# Substitutions in a minibinder against a bacterial histidine kinase/HSP90-like ATPase domain

The target was a bacterial histidine kinase/HSP90-like ATPase domain-containing protein.

Target sequence: MSAKSIHLNASMKYWDEFIAFIDEVCATTDLSSTKSYRLKLAAEELLSNIVRSSESNCEVTGLLSSLELSSRVVIEKDSHSLEVLFSDNAPQFDPQFDQRDTPSHIEHHVSARPIGGLGLYLVQDSVDAISYEFVDGRNRYMLMMELEPIPQ

Starting binder sequence: MSKKKRKKLKERYKFVEKRFKRSAEDYEFLINAGEVTDEELELFIEKLAELIEELEQIKEELKK

The two are predicted to dock like this:
Amino acid sequence: MSAKSIHLNASMKYWDEFIAFIDEVCATTDLSSTKSYRLKLAAEELLSNIVRSSESNCEVTGLLSSLELSSRVVIEKDSHSLEVLFSDNAPQFDPQFDQRDTPSHIEHHVSARPIGGLGLYLVQDSVDAISYEFVDGRNRYMLMMELEPIPQ
Amino acid sequence: MSKKKRKKLKERYKFVEKRFKRSAEDYEFLINAGEVTDEELELFIEKLAELIEELEQIKEELKK
């Protein structure tokens, strides 16, 4: 399966286009139903954070950020996986995935939490692997889902 | 508040409402599939509550 991508301003105006990209990736990739729904909710939560950051920054600077979504299927010896890459030029935001421990306690004080902290934890919990880097002025998030083994 | 700010708030409300509906449907599927841990269920509930709170905050702003 070949790589696909879209590149649009990170704004609520293009939400349906970004969602359609994610839905198409799920529909054309050999994901189980459960993994498909997990990828969707993770991608949507991450997308929402990026759009919020872009629009908040735009209120101050007058500049919308751009977001590129892309996907590819990776096939190696014993590995078959889907990677979905988010690349945006909104202000640098390290979600600290490496520093998040397995949650031992979920506080039920939603108003006492920073907005977005619960959502990023949900992203990390929902996918098979996730990574972040800041490269060339862009935030890059990679979501990975393991696919069914290729029949021999 | 300005007409521009009111229009932006209304757009934000529709956006968050759309997110709430889609998230609720996705969570329901996963719950019914039986592959959700107790910790994940708590996360889903808290995420939905977060979205509801955002909807209420926008609604209160629109009343001003």

All structures and effects on binding described here are computer predictions, and none was confirmed by experiment.

## The loop and its flanking helices

The first trial introduced Glu40Asn and Glu42Leu into the starting design's second helix. Glu40 had formed a salt bridge with target Arg38 while lying against the like-charged Asp125, and Glu42 had grazed target Ile106. Predicted affinity fell, leaving the starting design as the current lead. Asn40 hydrogen-bonded to Asp125 but gave up the salt bridge, and Leu42 found no lasting partner. The lost charge pair may have outweighed any relief of repulsion.

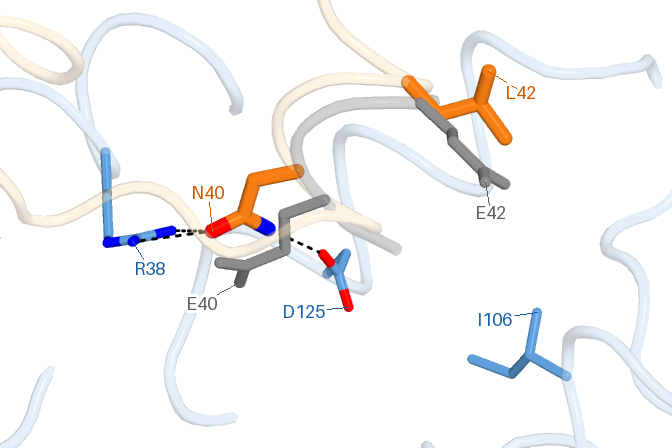
Glu40Asn and Glu42Leu near target Arg38, Ile106 and Asp125, with old side chains in gray, new ones in orange and target residues in blue. Only one of the repeated predictions is pictured each time, with dashes for its possible hydrogen bonds; a bond that most other predictions lack is treated as absent in the text.

Ser23Lys and Glu35Ser came next. Ser23, in the first helix, had made no regular target contact, while Glu35, in the loop, had hydrogen-bonded to target Thr34 and, through a backbone bond, to Arg38. This variant was expected to be a stronger binder and became the current lead. Ser35 kept only the backbone bond, but Lys23 formed salt bridges with target Glu44 and Glu45. A positive charge facing this acidic pair was the likelier source of the gain, although neither substitution was tested alone.

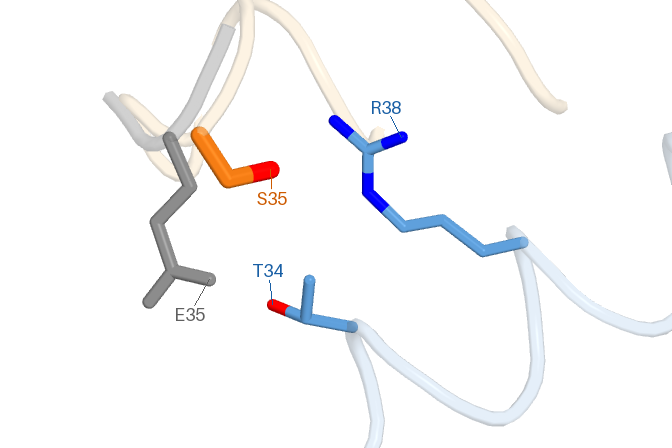
Glu35Ser beside target Thr34 and Arg38.

## The leucine-rich surface and its margins

Leu43Phe and Phe44Leu exchanged neighboring side chains in the second helix. Leu43 had rested on target Leu118, Tyr121 and Leu122, and Phe44 on target Leu41 and Leu122. Predicted affinity dropped sharply, and the pair was discarded. Phe43 kept the same partners, Leu44 no longer reached Leu41, and binder Arg19 and Lys23 lost salt bridges. Because the composition was unchanged, the placement of the ring apparently mattered more than overall hydrophobicity.

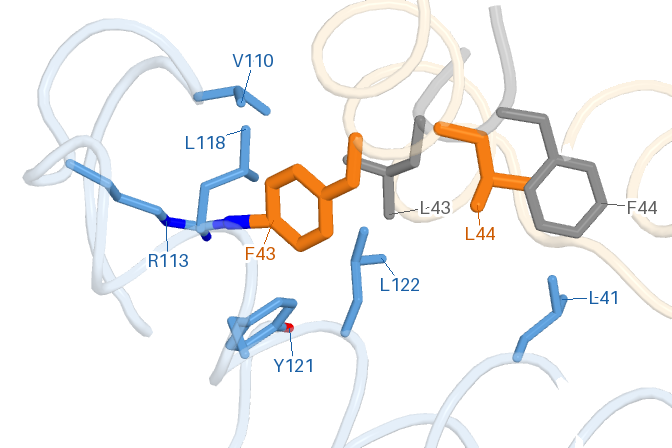
Leu43Phe and Phe44Leu among target Leu41, Leu118, Tyr121 and Leu122.

The next trial combined Arg12Phe with Glu40Val. Arg12 had lain against target Met12, and Glu40 had paired with target Arg38. The combination was predicted to diminish binding greatly and was not kept. Phe12 still met Met12, whereas Val40 only brushed target Leu122 and Asp125. A second loss accompanying removal of Glu40 suggested that its salt bridge mattered, though a cost from Phe12 could not be excluded.

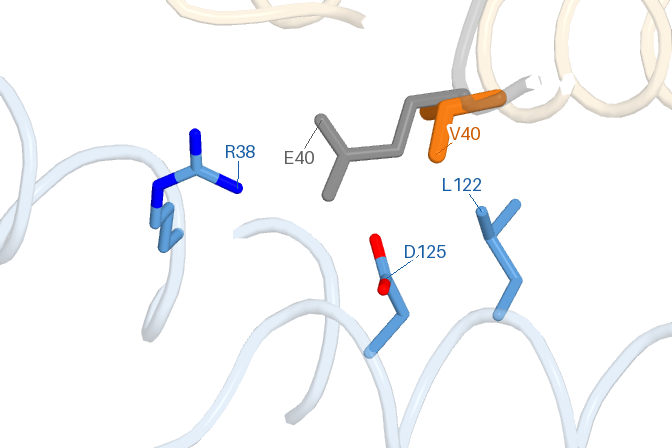
Glu40Val near target Arg38, Leu122 and Asp125.

Tyr27Trp, Phe29Trp and Phe44Leu were then applied together. On the target, Tyr27 had contacted Leu41, Phe29 had contacted Ser33 and Tyr37, and Phe44 had spanned Leu41 and Leu122. Predicted affinity was much lower, so the current lead stood. Trp27 additionally reached Leu122 and Trp29 reached Thr34, but Leu44 disengaged from the target. The larger rings may have failed to make up for the one lost at position 44.

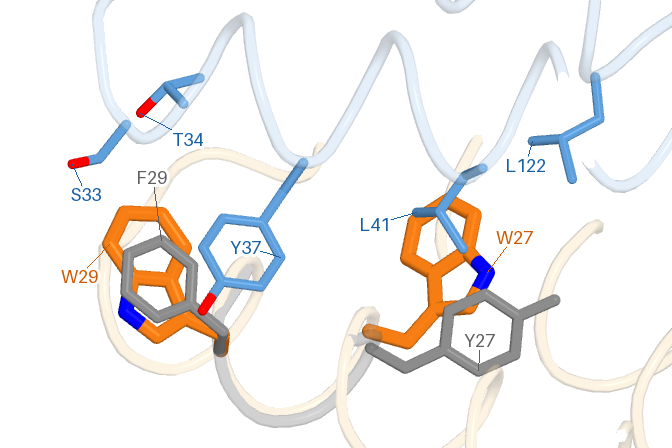
Phe29Trp and Tyr27Trp with target Ser33, Thr34, Tyr37, Leu41 and Leu122.

Phe29Tyr and Leu30Ala altered the end of the first helix. Phe29 had lain on target Ser33 and Tyr37, and Leu30 had nestled among target Thr34, Tyr37, Arg38 and Leu41. The result was expected to be a far weaker binder and was set aside. Tyr29 merely skimmed Ser33, Ala30 reached only Tyr37, and binder Ser35 lost its backbone bond to Arg38. Alanine was probably too small to fill the space left by leucine.

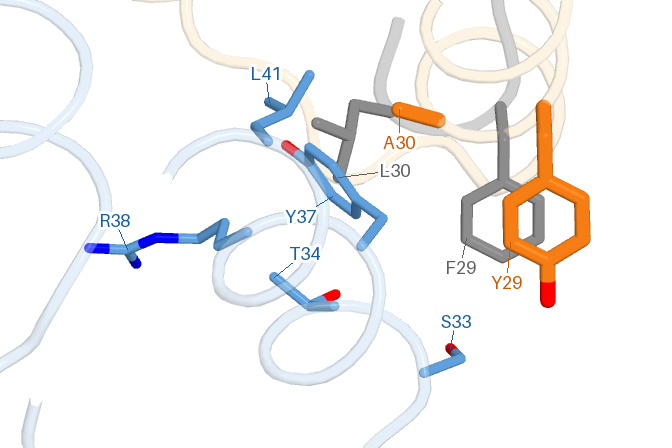
Leu30Ala and Phe29Tyr against target Ser33, Thr34, Tyr37, Arg38 and Leu41.

## Charged positions and their hydrophobic neighbors

One trial paired Arg22Asp with Glu46Val. Arg22 had formed a salt bridge with target Asp23, close to target Lys40, and Glu46 had leaned on target Leu118. Predicted affinity declined, and neither substitution was retained. Asp22 had no persistent contact, Val46 scarcely reached Leu118, and binder Lys18 lost its salt bridge to target Asp16. A negative charge facing these acidic residues was a plausible cause.

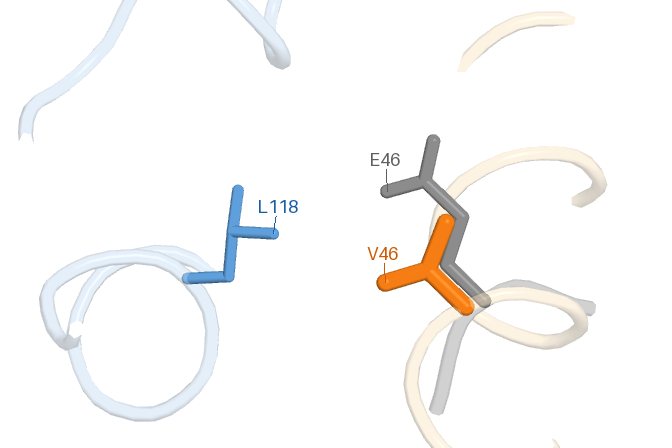
Glu46Val beside target Leu118.

Arg19Leu, Glu40Ala and Phe44Ile spanned both helices. Arg19 had touched target Trp15, hydrogen-bonded to Ser48 and paired with Glu44 and Glu45. Binder Glu40 had paired with target Arg38, and Phe44 had covered target Leu41 and Leu122. Predicted affinity fell steeply, and the variant was dropped. Leu19 lay against target Trp15, Ser48 and Arg52 without the polar bonds, while Ala40 grazed Leu122 and Ile44 kept only that residue. Any of these losses could have contributed.

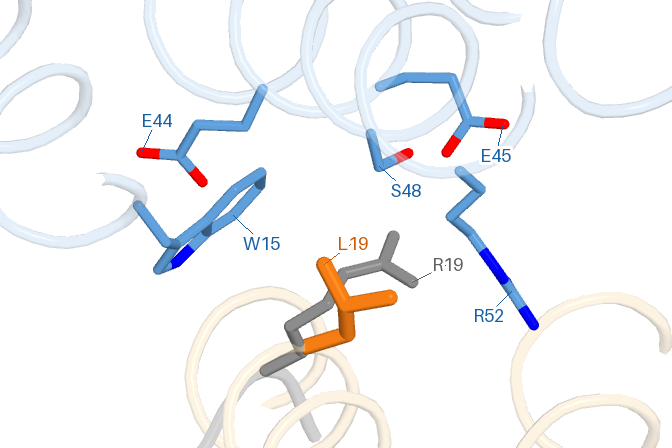
Arg19Leu among target Trp15, Glu44, Glu45, Ser48 and Arg52.

Leu30Ser and Leu43Phe replaced the leucine seated among target Thr34, Tyr37, Arg38 and Leu41 and the one on target Leu118, Tyr121 and Leu122. This pair was predicted to diminish binding severely and was rejected. The binder shifted on the target: Ser30 retained only Tyr37, and Phe43 now met target Leu41, Glu45, Gly119 and Leu122. Both substitutions echoed earlier losses, suggesting that these leucines helped hold the binder in register.

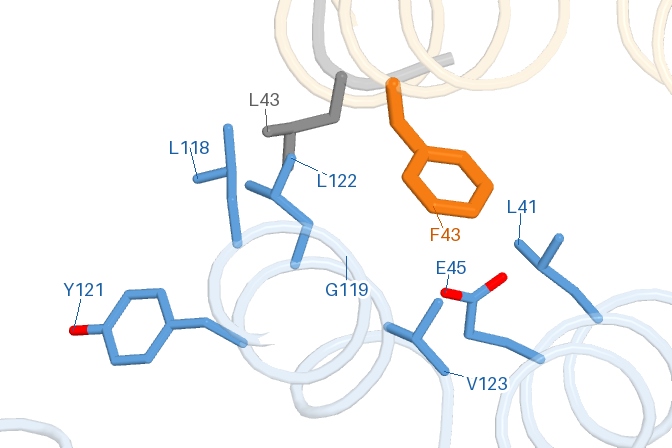
Leu43Phe with target Leu41, Glu45, Leu118, Gly119, Tyr121 and Leu122.

Arg22Ala, Phe29Trp and Leu43Ile followed. On the target, Arg22 had paired with Asp23, Phe29 had touched Ser33 and Tyr37, and Leu43 had touched Leu118, Tyr121 and Leu122. Predicted affinity was essentially unchanged, and the current lead was kept. Ala22 made no lasting contact, Trp29 added Thr34, and Ile43 held Tyr121 and Leu122. Unless opposing effects cancelled, the Arg22 salt bridge was dispensable and position 43 accepted another aliphatic residue. Trp29 also seemed unlikely to have caused the earlier large loss by itself.

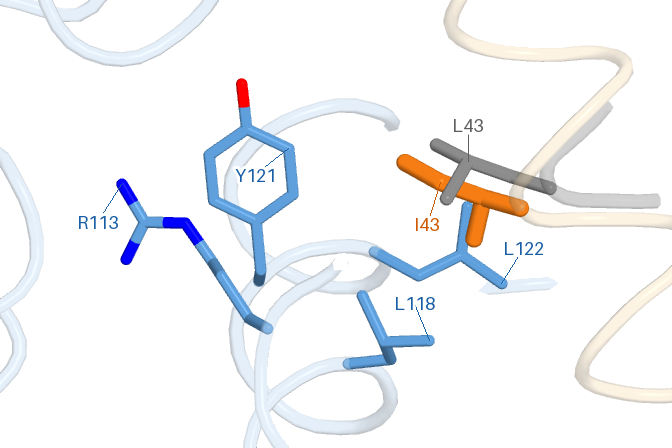
Leu43Ile beside target Leu118, Tyr121 and Leu122.

## The surfaces around target Trp15 and Leu118

Phe15Leu and Glu46Trp were tested together. Phe15 had rested on target Met12 and Trp15, and Glu46 on target Leu118. Predicted affinity was lower, and the pair went no further. Leu15 kept only Met12, Trp46 settled on no target residue, and binder Arg19 lost its salt bridges. Loss of the aromatic contact with target Trp15 may have accounted for part of the decline.

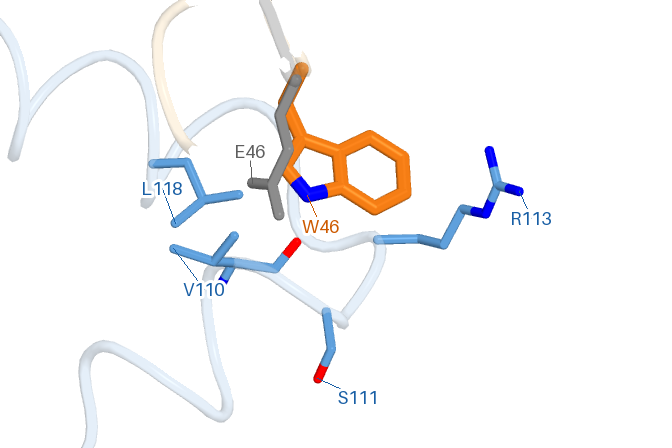
Glu46Trp near target Val110, Ser111, Arg113 and Leu118.

The next trial comprised Lys8Arg, Phe15Trp and Ile52Glu. Neither Lys8 nor Ile52 had consistently touched the target in the current lead, while Phe15 had contacted target Met12 and Trp15. The set was predicted to boost binding and became the current lead. The binder's new Trp15 kept both partners and extended to target Ser48, Val51 and Arg52. Arg8 formed salt bridges with target Glu55 and Glu59, and binder Glu52 stayed out of the interface. The broader ring plausibly filled the site better, though the new charge pairs may also have helped.

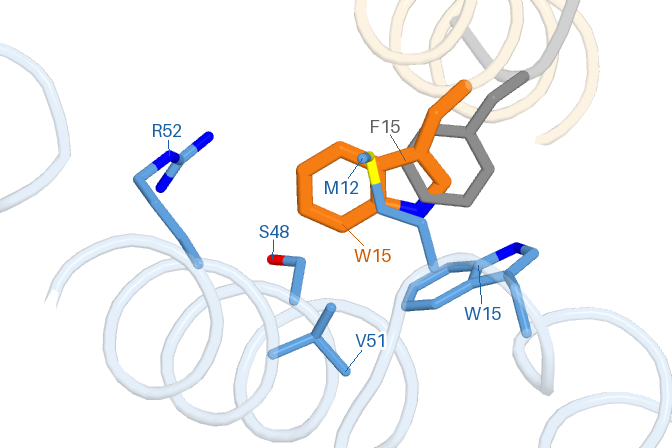
Phe15Trp among target Met12, Trp15, Ser48, Val51 and Arg52.

Lys47Met and Glu50Ile made the second helix more hydrophobic. Lys47 had paired with target Glu45 and touched Leu122, and Glu50 had hydrogen-bonded to the backbone of target Gly116. Predicted affinity held level, so the current lead remained. Met47 lay against target Leu118, Gly119 and Leu122, and Ile50 against target Ile115. The nonpolar contacts may have roughly replaced the polar ones.

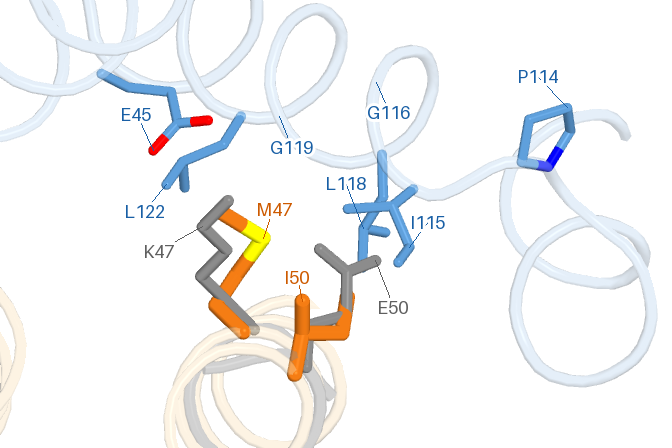
Lys47Met and Glu50Ile with target Glu45, Ile115, Gly116, Leu118, Gly119 and Leu122.

Trp15Thr was combined with Glu46Met and Glu50Val. Binder Trp15 had covered target Met12, Trp15, Ser48, Val51 and Arg52, Glu46 had grazed target Leu118, and Glu50 had bonded to target Gly116. This variant was expected to be a much weaker binder and was discarded. Thr15 hardly reached even Met12, Met46 lay on Leu118, Val50 was detached, and binder Arg8 lost its salt bridges. Emptying the tryptophan site was the likeliest cause, consistent with the earlier loss when leucine occupied it.

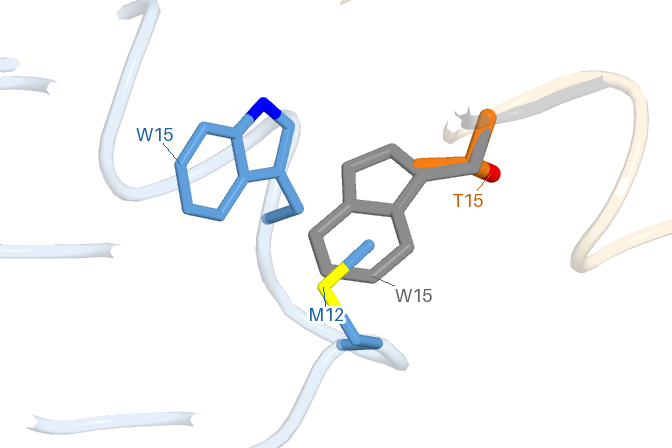
Trp15Thr near target Met12 and Trp15, with the old binder laid onto the new pose.

## The loop, the second helix and the periphery

Ser35Asp and Glu50Gln changed residues that had made backbone hydrogen bonds with target Arg38 and Gly116, respectively. Predicted affinity showed no appreciable change, and neither was adopted. Asp35 kept its bond, added a salt bridge with Arg38 and touched target Thr34, while Gln50 lay against target Arg113 and Leu118. The added contacts did not explain the flat result.

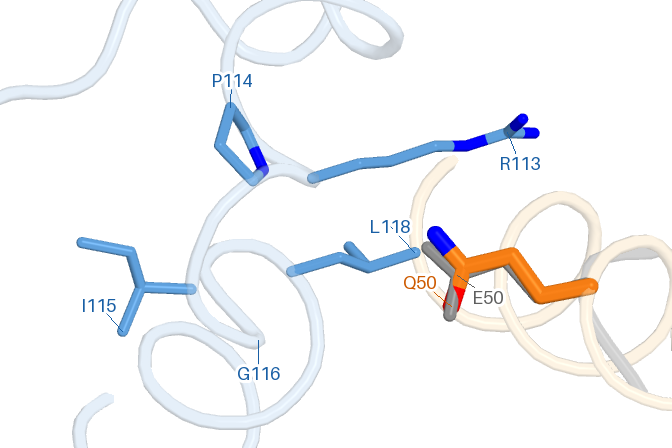
Glu50Gln near target Arg113, Gly116 and Leu118.

Phe44Tyr and Lys47Arg were introduced together. In the current lead, both old residues had touched target Leu122, and Lys47 had also paired with target Glu45. Predicted affinity rose, making this variant the current lead. Tyr44 stayed on Leu122, and Arg47 kept both partners while adding target Leu118. Binder Arg19 and Lys23 regained salt bridges to target Glu44 as Arg22 lost its own. Arginine may have combined the charge of lysine with the packing seen for methionine, while tyrosine preserved the ring, but their contributions were not separated.

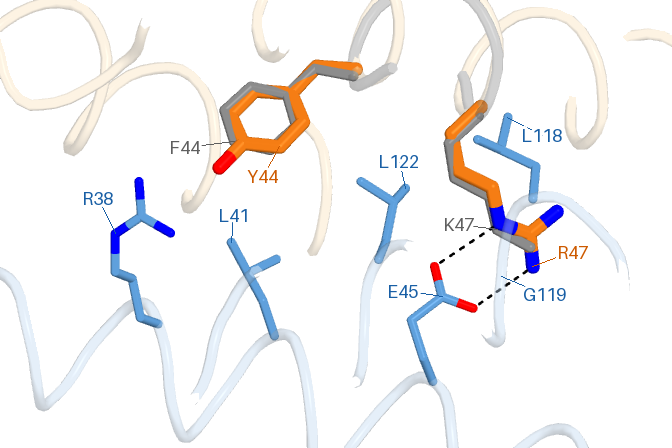
Lys47Arg and Phe44Tyr with target Glu45, Leu118 and Leu122.

Arg8Ser and Glu46Met replaced residues that had rested on target Glu59 and Leu118, respectively. Predicted affinity stayed about the same, and the current lead was retained. Ser8 left the interface, and Met46 only brushed Leu118. This tolerance suggested that both positions were peripheral, and pointed further to position 15 in the earlier trials that had changed it alongside them.

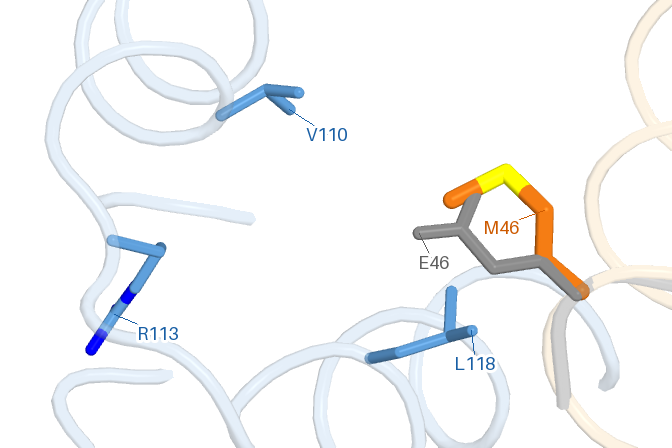
Glu46Met near target Val110, Arg113 and Leu118.

## The final complex and the target's preferences

The best design overall carried Lys8Arg, Phe15Trp, Ser23Lys, Glu35Ser, Phe44Tyr, Lys47Arg and Ile52Glu. Its predicted affinity was far higher than that of the starting design, and its interface was modelled with confidence.

Final binder sequence: MSKKKRKRLKERYKWVEKRFKRKAEDYEFLINAGSVTDEELELYIERLAELEEELEQIKEELKK

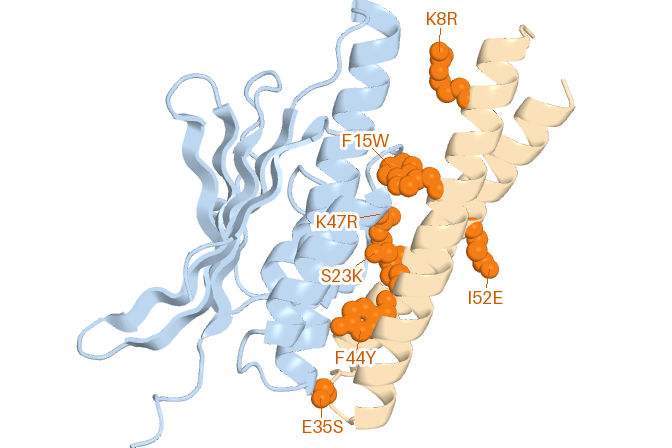
The final complex, with the target in pale blue, the binder in pale orange and side chains that differ from the start as orange spheres.

Every trial changed several residues, so the preferences of single positions remained inferences. The predictions favored a large aromatic side chain at binder position 15, ideally tryptophan, against target Met12, Trp15 and Val51. They also favored leucine at position 30 beside target Tyr37, leucine or isoleucine at 43 on target Tyr121 and Leu122, and phenylalanine or tyrosine at 44 over Leu122.

Around this packing, the predictions favored long, positively charged side chains at binder positions 19, 23 and 47, facing target Glu44 and Glu45, and glutamate at binder position 40, opposite target Arg38. Binder positions 8, 35 and 50 appeared more permissive. They argued against smaller side chains at binder positions 15 and 30, a ring at 43, an aliphatic residue at 44, a neutral residue at 40 and, less firmly, a negative charge at 22.